# Nanobody contacts on an archaeal cytidylate kinase

Target, cytidylate kinase from a Candidatus Lokiarchaeota archaeon: MNLVITIAGAHGTGKTTIGKKLSEHFGLQYNSAGQIFRKMAQEQDMTCSEFNEYACDNPEIDKDIDNRTKNLAKTGNVVLDGTLSAWLTHDISTINILFTTPLEIRIERIAERDKLDLDKAKEETLEREQLEKNRFKELYNINITDYSIYDIIINTHTFDINSIMNILITAIEEIKDNNDSNNK

Starting nanobody (VHH): QVQLQESGGGLVQAGGSLRLSCAASERNSRISRYGWFRQGPGKEREFAAAIYWIIGATYYADSVKGRFTISRDNDKNTVYLQMNSLKPDDTAVYYCAAAVLVYGEDDSGENQYRYWGQGTQVTVSS

Modelled complex:
């Protein structure tokens, strides 16, 4: 069966670590919107900084990232890490997963990682998250707080990573079993 | 493309006040903050003040803190710099700039000032 797993979550939820572990466990390719962007820059023989300058004047670059995300989903056997991944690929994704963590905990993790004052980390995080929400509503008419697209929403604060992995592996295996039962 | 137009510069005596304006030609959903930078005669361009566009949080260089106030009018796509208690050392070309969220070396993105105005001259006489 071709697995197409989408993951999303705010910064500080640990989603990238979990997404990479899922890709290793199931033998899947891990891809994020940032990795796609950096690969596009490399294909043009540009640095990331040079390609960002190009992309500011060429809005089609965002559409190209979306199209590459859709094409990766069609190829199958991928973990797609991105806020929009579930909406872009809902017609073919196997499972859409959202990772959550309480805001205060995310702020603490971000501040420690980036060596920032807590108040500054909070302000930066709130601005970024609201800006992203507004942008996706305006450009795509997607409300990223509409969680109905997700099959699993899991809080990454209470559970250690092994427990989270066991929960997700079990859920994915159950979906594989159900799909095999329905393919008659 | 976003274009930024500064206005409100001019000649003022020390101790005086000026209010600079920066109008953006259009709203850009990637703009996360606006800033004012300045470049004095024979000096490098330096940061003066910034405002986060959505949440309204403000930041100031130590050299202007308490004398300058940055503010915004979201409906007019306009940013203001109220400059009080001006000193001859404040003489500079003042540039408005807008930072956008771009893809960085990792997946978290980064803010980079990408749109710049032409500048407006502020001259403070003794």
């Amino acid at each position: 069966m071709n697995l197409v797993i989408t993951i999303a979550g705010a910064h500080g939820t640990g989603k990238t670590t979990i997404g990479k572990k899922l890709s290793e466990h199931f033998g899947l390719q891990y891809n994020s919107a940032g990795q796609i962007f950096r690969k596009m820059a490399q294909e043009q023989d540009m640095t990331c900084s040079e390609f960002n300058e190009y992309a500011c004047d060429n809005p089609e670059i965002d559409k190209d990232i979306d199209n590459r995300t859709k094409n990766l989903a069609k190829t199958g056997n991928v973990v797609l890490d991105g806020t929009l991944s579930a909406w872009l690929t809902h017609d073919i994704s196997t499972i859409n997963i959202l990772f959550t963590t309480p805001l205060e905990i995310r702020i603490e993790r971000i501040a420690e990682r980036d060596k920032l004052d807590l108040d500054k980390a909070k302000e930066e995080t709130l601005e970024r998250e609201q800006l992203e929400k507004n942008r996706f509503k305006e450009l795509y008419n997607i409300n990223i707080t509409d969680y109905s697209i997700y099959d699993i929403i899991i809080n990454t604060h209470t559970f250690d990573i092994n427990s989270i992995m066991n929960i997700l592996i079990t859920a994915i295996e159950e979906i594989k079993d159900n799909n095999d039962s329905n393919n008659k | 493309q976003v274009q930024l137009q500064e206005s409100g510069g001019g000649l003022v005596q020390a101790g005086g006040s000026l209010r600079l304006s920066c109008a953006a030609s259009e709203r850009n959903s990637r703009i996360s903050r606006y800033g004012w930078f300045r470049q004095g005669p024979g000096k490098e361009r330096e940061f003066a003040a910034a405002i986060y566009w959505i949440i309204g949080a403000t930041y100031y260089a130590d050299s202007v803190k308490g004398r300058f106030t940055i503010s915004r009018d979201n409906d007019k796509n306009t940013v203001y710099l109220q400059m009080n208690s001006l000193k001859p050392d404040d003489t500079a070309v003042y540039y408005c700039a807008a930072a956008v969220l771009v893809y960085g070396e990792d997946d978290s993105g980064e803010n980079q000032y990408r749109y710049w105005g032409q500048g407006t001259q502020v001259t403070v006489s003794s």

The site has two sides. The nanobody's CDR2 lies along the target helix bearing Glu123, Glu124 and Glu127, while CDR3 reaches toward target Phe37, Arg38, Asn52 and Ile65. CDR1 sits near target Asp62, Arg135 and Glu138. Residues are numbered sequentially along each chain, not by an antibody scheme.

All structures and binding effects here are model predictions, and experiments might show something different. Each step makes substitutions in the parent, the best nanobody up to that point.

## CDR2 and the glutamate-rich helix

Step 1 is I55A+D107I. In the parent, Ile55 rests against target Glu123, Leu126 and Glu127, with a backbone hydrogen bond to Glu127. Asp107 hydrogen-bonds to target Ser32 and pairs with Arg38, though it also lies near the like-charged Asp81. Predicted affinity decreases sharply, and the variant has no reliable placement. Lost packing and a lost salt bridge are both plausible causes.

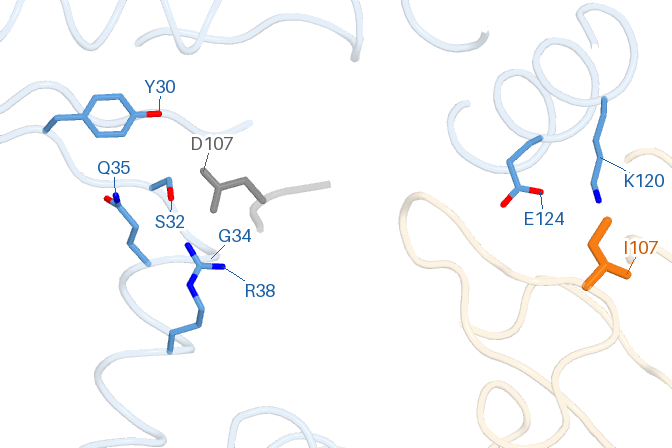
D107I, superimposed on the parent's pose near target Ser32 and Arg38, with the old side chain gray, the new one orange and target residues blue. Dashes in these pictures mark polar contacts in a single prediction; some don't hold up in repeat predictions, and the text doesn't count them.

Step 2, I55S+E105P, changes the same isoleucine along with Glu105, which only grazes target Arg38 and Cys48. The pair is predicted to be strongly deleterious, again without a dependable pose. Serine probably cannot cover the surface that isoleucine does, although proline could also distort CDR3.

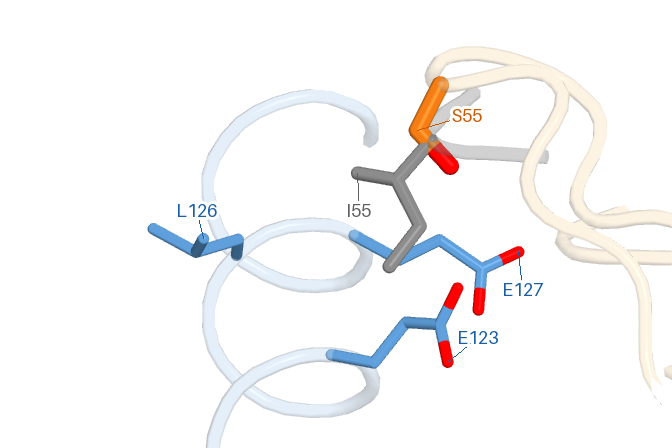
I55S beside target Glu123, Leu126 and Glu127.

In step 3, I55T+S108G, the Ile55 substitution is paired with one at Ser108, a marginal neighbor of target His11 and Arg128. Predicted affinity falls steeply and the binding mode is uncertain. Threonine keeps isoleucine's branching but is shorter and polar. The shared result of these steps suggests that position 55 needs nonpolar bulk, though it is never changed alone.

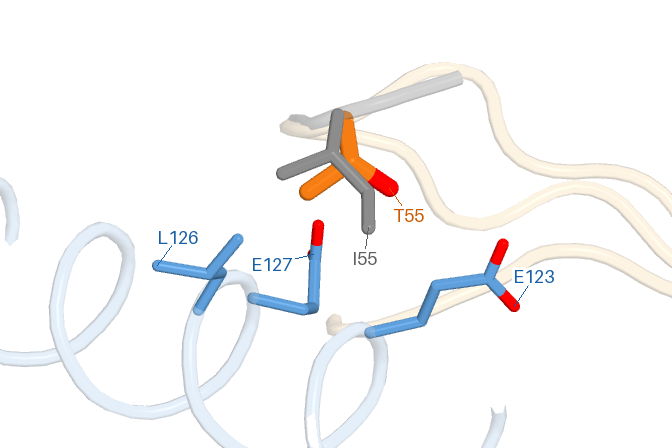
I55T, overlaid on the parent's pose, with target Glu123, Leu126 and Glu127.

## Around target Arg135, Glu124 and Glu53

Step 4 makes S29V+G104D. Ser29 lies against target Arg135, and Gly104 brushes target Arg38 and Cys48. The combination is predicted to be deleterious. Val29 contacts both Arg135 and Glu138, while Asp104 makes only glancing contact with target Gly34 and Arg38. These contacts do not clearly explain the loss, although the aspartate may restrict the loop without gaining a salt bridge.

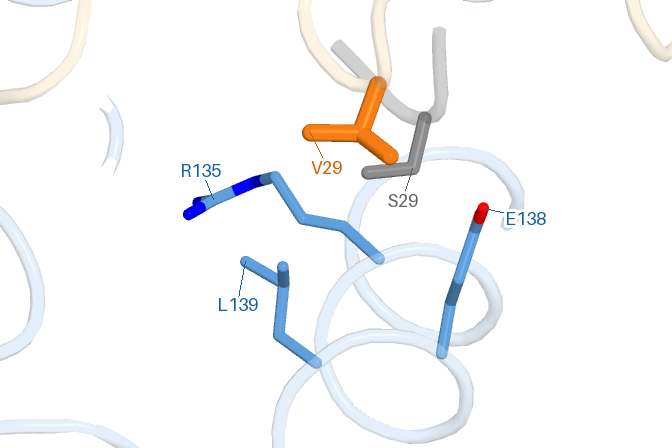
S29V near target Arg135, Glu138 and Leu139.

Step 5 is Y52R+R114S. Tyr52 hydrogen-bonds to target Glu124 and lies across Glu124 and Glu127, while Arg114 forms a salt bridge with target Glu53. A large decrease in predicted affinity follows, and no pose can be trusted. Arginine might seem suited to an acidic helix, but it may replace the flat ring poorly, and Ser114 gives up a charge pair at the same time.

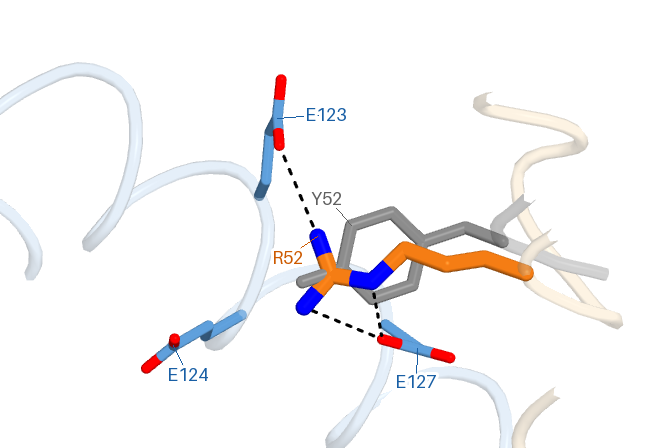
Y52R with target Glu123, Glu124 and Glu127.

## The surface around target Cys56, Asp62 and Asp66

Step 6 makes Y103R+E110Y. Tyr103 sits against target Gly34, Phe37 and Ile65 and has a backbone hydrogen bond to Asn52. Glu110 has no lasting target contact. Predicted affinity increases, and this variant becomes the parent.

Arg103 now forms a salt bridge with target Asp66 and contacts Asp62 and Phe136, while Tyr110 covers target Asn52 and Cys56. CDR1 adjusts too: Ser29 gains a hydrogen bond to target Glu138, Arg27 loses its salt bridge there, and Arg30 trades its salt bridge with target Asp62 for bonds to the target backbone. Both substitutions may help, one by matching a charge and the other by adding packing and removing an acid near an acidic surface.

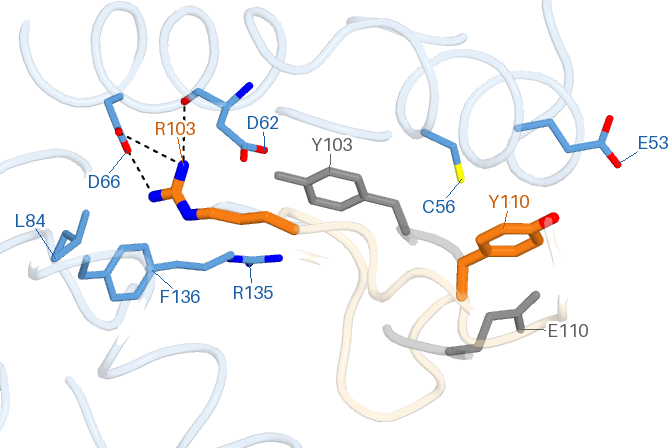
Y103R+E110Y, with the old binder overlaid on the new pose, among target Glu53, Cys56, Asp62, Asp66 and Phe136.

Step 7 is R30W+Q112A. Arg30 hydrogen-bonds to the backbone of target Ala55 and Cys56 and leans on Cys56 and Arg135. Gln112 makes no consistent contact. The pair is predicted to be beneficial and is carried forward as the new parent.

Trp30 packs against target Pro59, Asp62 and Arg135, and Ala112 just reaches target Cys56. Tyr110 gains a hydrogen bond to target Glu53, while Tyr115 loses its bonds to target Cys56 and Asp57. A broad, neutral ring plausibly suits the space beside Arg135 better than another positive charge, but a contribution from Ala112 cannot be excluded.

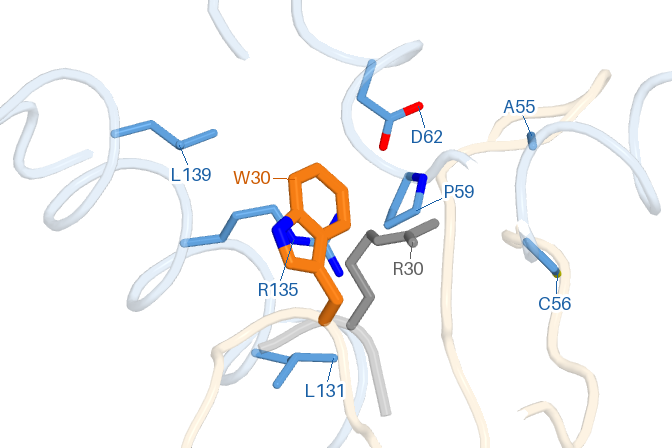
R30W among target Ala55, Cys56, Pro59, Asp62 and Arg135.

## CDR2 and the flanking contacts

Step 8, A57S+A99K, replaces Ala57, which touches target Glu123, and Ala99, which has no regular target partner. Predicted affinity decreases. Ser57 scarcely reaches Glu123, and Lys99 finds no partner either. Nanobody Arg33 gains salt bridges to target Glu124 and Glu127, but Trp53 and Ile54 lose their backbone hydrogen bonds to Glu127. The added charge pairs apparently do not make up for a less well seated CDR2.

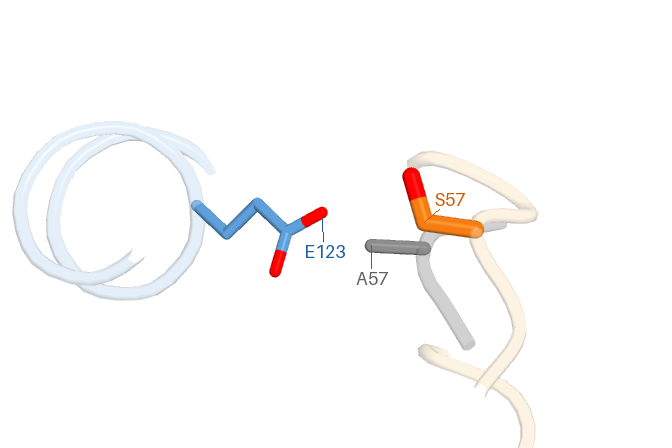
A57S next to target Glu123.

Step 9 is W30R+I55S. Trp30 contacts target Pro59, Asp62 and Arg135, and Ile55 still lies on target Glu123, Leu126 and Glu127. The change is predicted to be strongly deleterious, leaving no credible pose. Earlier parents dock with Arg30, so Ser55 is the likelier cause of the lost placement.

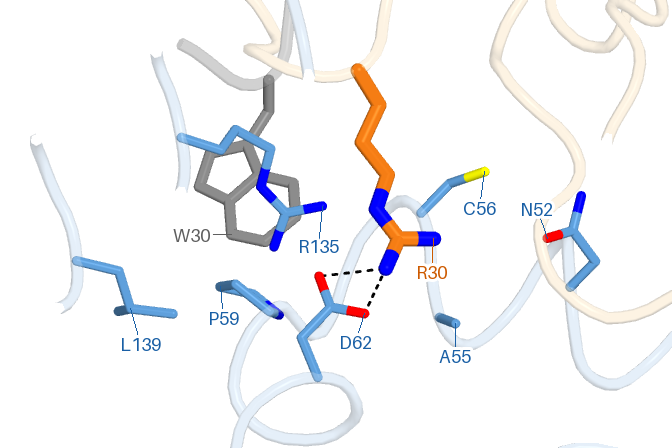
W30R near target Pro59, Asp62 and Arg135.

Step 10 makes G109S+R114N. Gly109 is at the edge of target Arg128. Arg114 pairs with target Glu53 and Asp57, bonds to the Glu53 backbone and rests on Cys56. Predicted affinity drops substantially. Ser109 has no persistent contact, Asn114 hardly reaches Glu53, and Trp30 comes away from target Pro59. As in step 5, a short, neutral side chain at 114 probably cannot do the work of arginine.

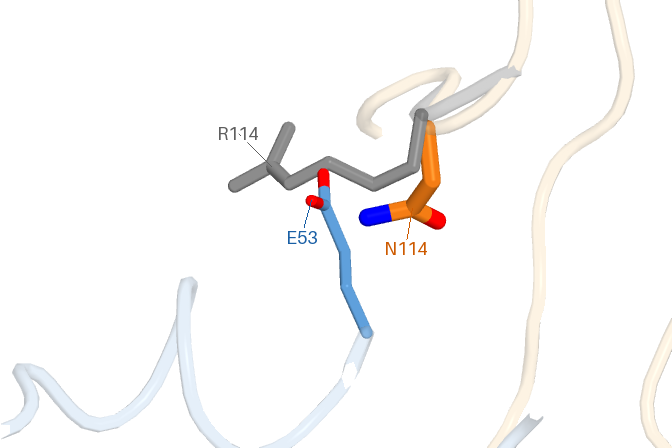
R114N beside target Glu53, with the old binder overlaid on the new pose.

## Position 103 and the surrounding loops

Step 11 is A57V+R103L. Ala57 contacts target Glu123, while Arg103 lies against target Ile65 and pairs with Asp66. The model predicts a strongly deleterious effect and cannot settle on a pose. Leucine cannot form the salt bridge, and valine may crowd CDR2 against the helix.

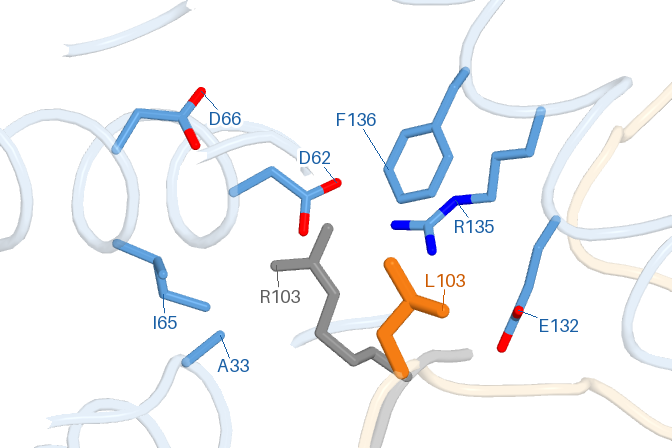
R103L near target Asp62, Ile65, Asp66 and Phe136.

Step 12, I31V+R103W, replaces the same arginine together with Ile31, which lightly touches target Leu131. Predicted affinity decreases greatly. Val31 keeps that light contact. Trp103 takes a position much like the original tyrosine's, against target Ala33, Gly34, Phe37 and Ile65, with a backbone bond to Asn52. The Asp66 salt bridge is gone, and Trp30 loses target Pro59 and Asp62. Aromatic packing here seems a poor exchange for the arrangement that arginine supports.

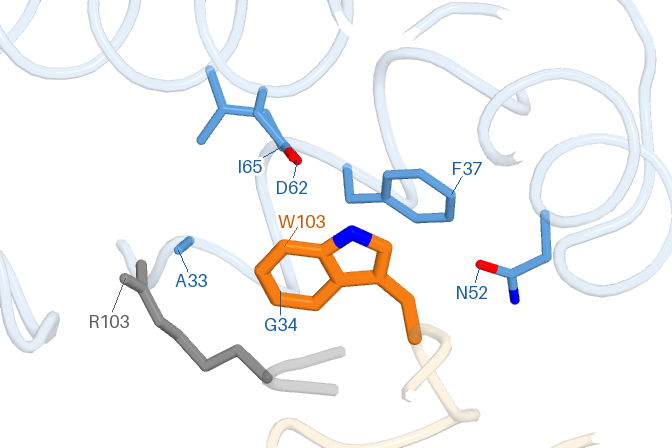
R103W, with the old binder overlaid on the new pose, among target Ala33, Gly34, Phe37, Asn52 and Ile65.

Step 13 is S29P+I54P. Ser29 hydrogen-bonds to target Arg135 and Glu138. Ile54 has a backbone bond to target Glu127 and packs against Glu127, Gln130 and Leu131. Together the substitutions are predicted to be highly deleterious. Pro29 instead meets target Leu139 and Pro54 meets target Asn134, while Ile55 loses target Glu123 and Leu126. Proline has no backbone NH and constrains the chain, which likely pulls CDR2 out of register with the helix.

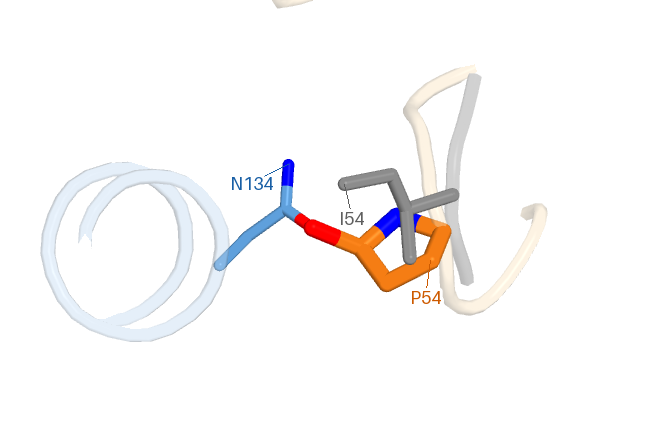
I54P near target Asn134, with the old binder overlaid on the new pose.

Step 14 makes L101Q+R103H. Leu101 contacts target Arg128 and Leu131 and bonds through its backbone to Arg135, while Arg103 engages target Ile65 and Asp66. There is a large fall in predicted affinity. The pose shifts, and Gln101 keeps only Leu131. His103 contacts target Phe37, Ile65 and Asn52 but not Asp66. Shorter and mostly neutral, histidine is probably a poor stand-in for arginine, and the polar glutamine may add to the cost.

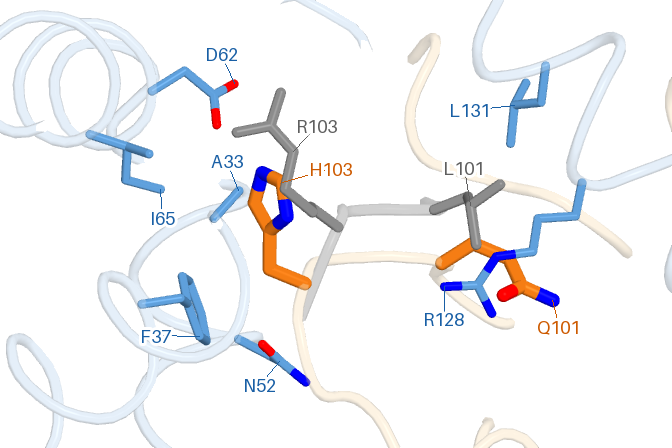
L101Q+R103H with target Phe37, Asn52, Ile65, Arg128 and Leu131.

Step 15 is G104Y+S108G. Gly104 skims target Phe37 and Asn52, and Ser108 skims target Arg113 and Arg128. Predicted affinity is much lower. Tyr104 fills the patch at target Ala33, Gly34, Phe37 and Ile65, and Gly108 has no stable contact. Arg103 gains a salt bridge to target Asp62, but Ser29, Trp30 and Leu101 lose contacts with target Glu138, Pro59 and Arg135, respectively. Filling this patch may disturb the fit elsewhere, and with step 4 this suggests that the loop prefers glycine at 104.

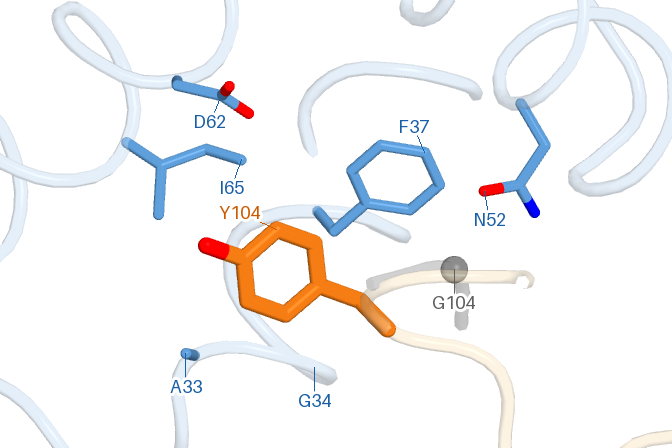
G104Y against target Ala33, Gly34, Phe37 and Ile65.

## What the site favors

The best design is the one from step 7, carrying R30W+Y103R+E110Y+Q112A. Its modelled interface is confident, and its predicted affinity is far above that of the starting nanobody.

Final nanobody: QVQLQESGGGLVQAGGSLRLSCAASERNSWISRYGWFRQGPGKEREFAAAIYWIIGATYYADSVKGRFTISRDNDKNTVYLQMNSLKPDDTAVYYCAAAVLVRGEDDSGYNAYRYWGQGTQVTVSS

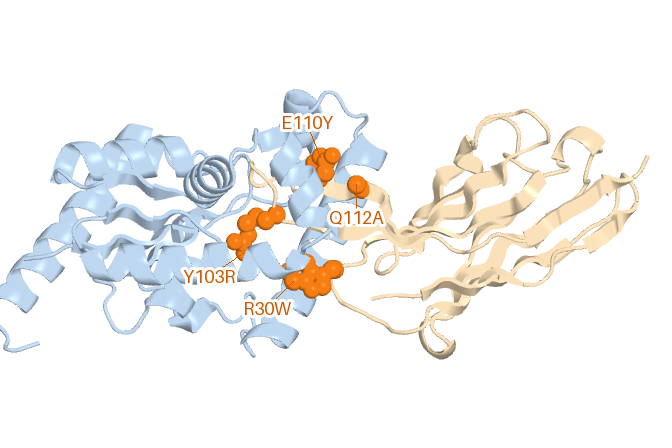
The whole final complex, with the target pale blue, the nanobody pale orange and side chains that differ from the start as orange spheres.

Because substitutions come in pairs, the preferences at single positions are inferences. In CDR2, the predictions favor nonpolar bulk at Ile54 and Ile55, backbone hydrogen bonds to target Glu127, a ring at Tyr52 against target Glu124, and a small Ala57. In CDR1, they favor a hydrogen-bonding Ser29 and a broad aromatic at 30, between target Pro59 and Arg135.

In CDR3, they favor long, positive side chains at 103 and 114, reaching target Asp66 and the Glu53/Asp57 pair. Tyr110 supplies a ring over target Asn52 and Cys56, and Leu101 supplies nonpolar contact with target Arg128 and Leu131.

The predictions argue against shrinking Ile55, putting proline at 29 and 54, removing the charge at 103 or 114, and enlarging Gly104. Extra aromatic packing near target Phe37 is not favored when it costs contacts around Pro59 and Arg135.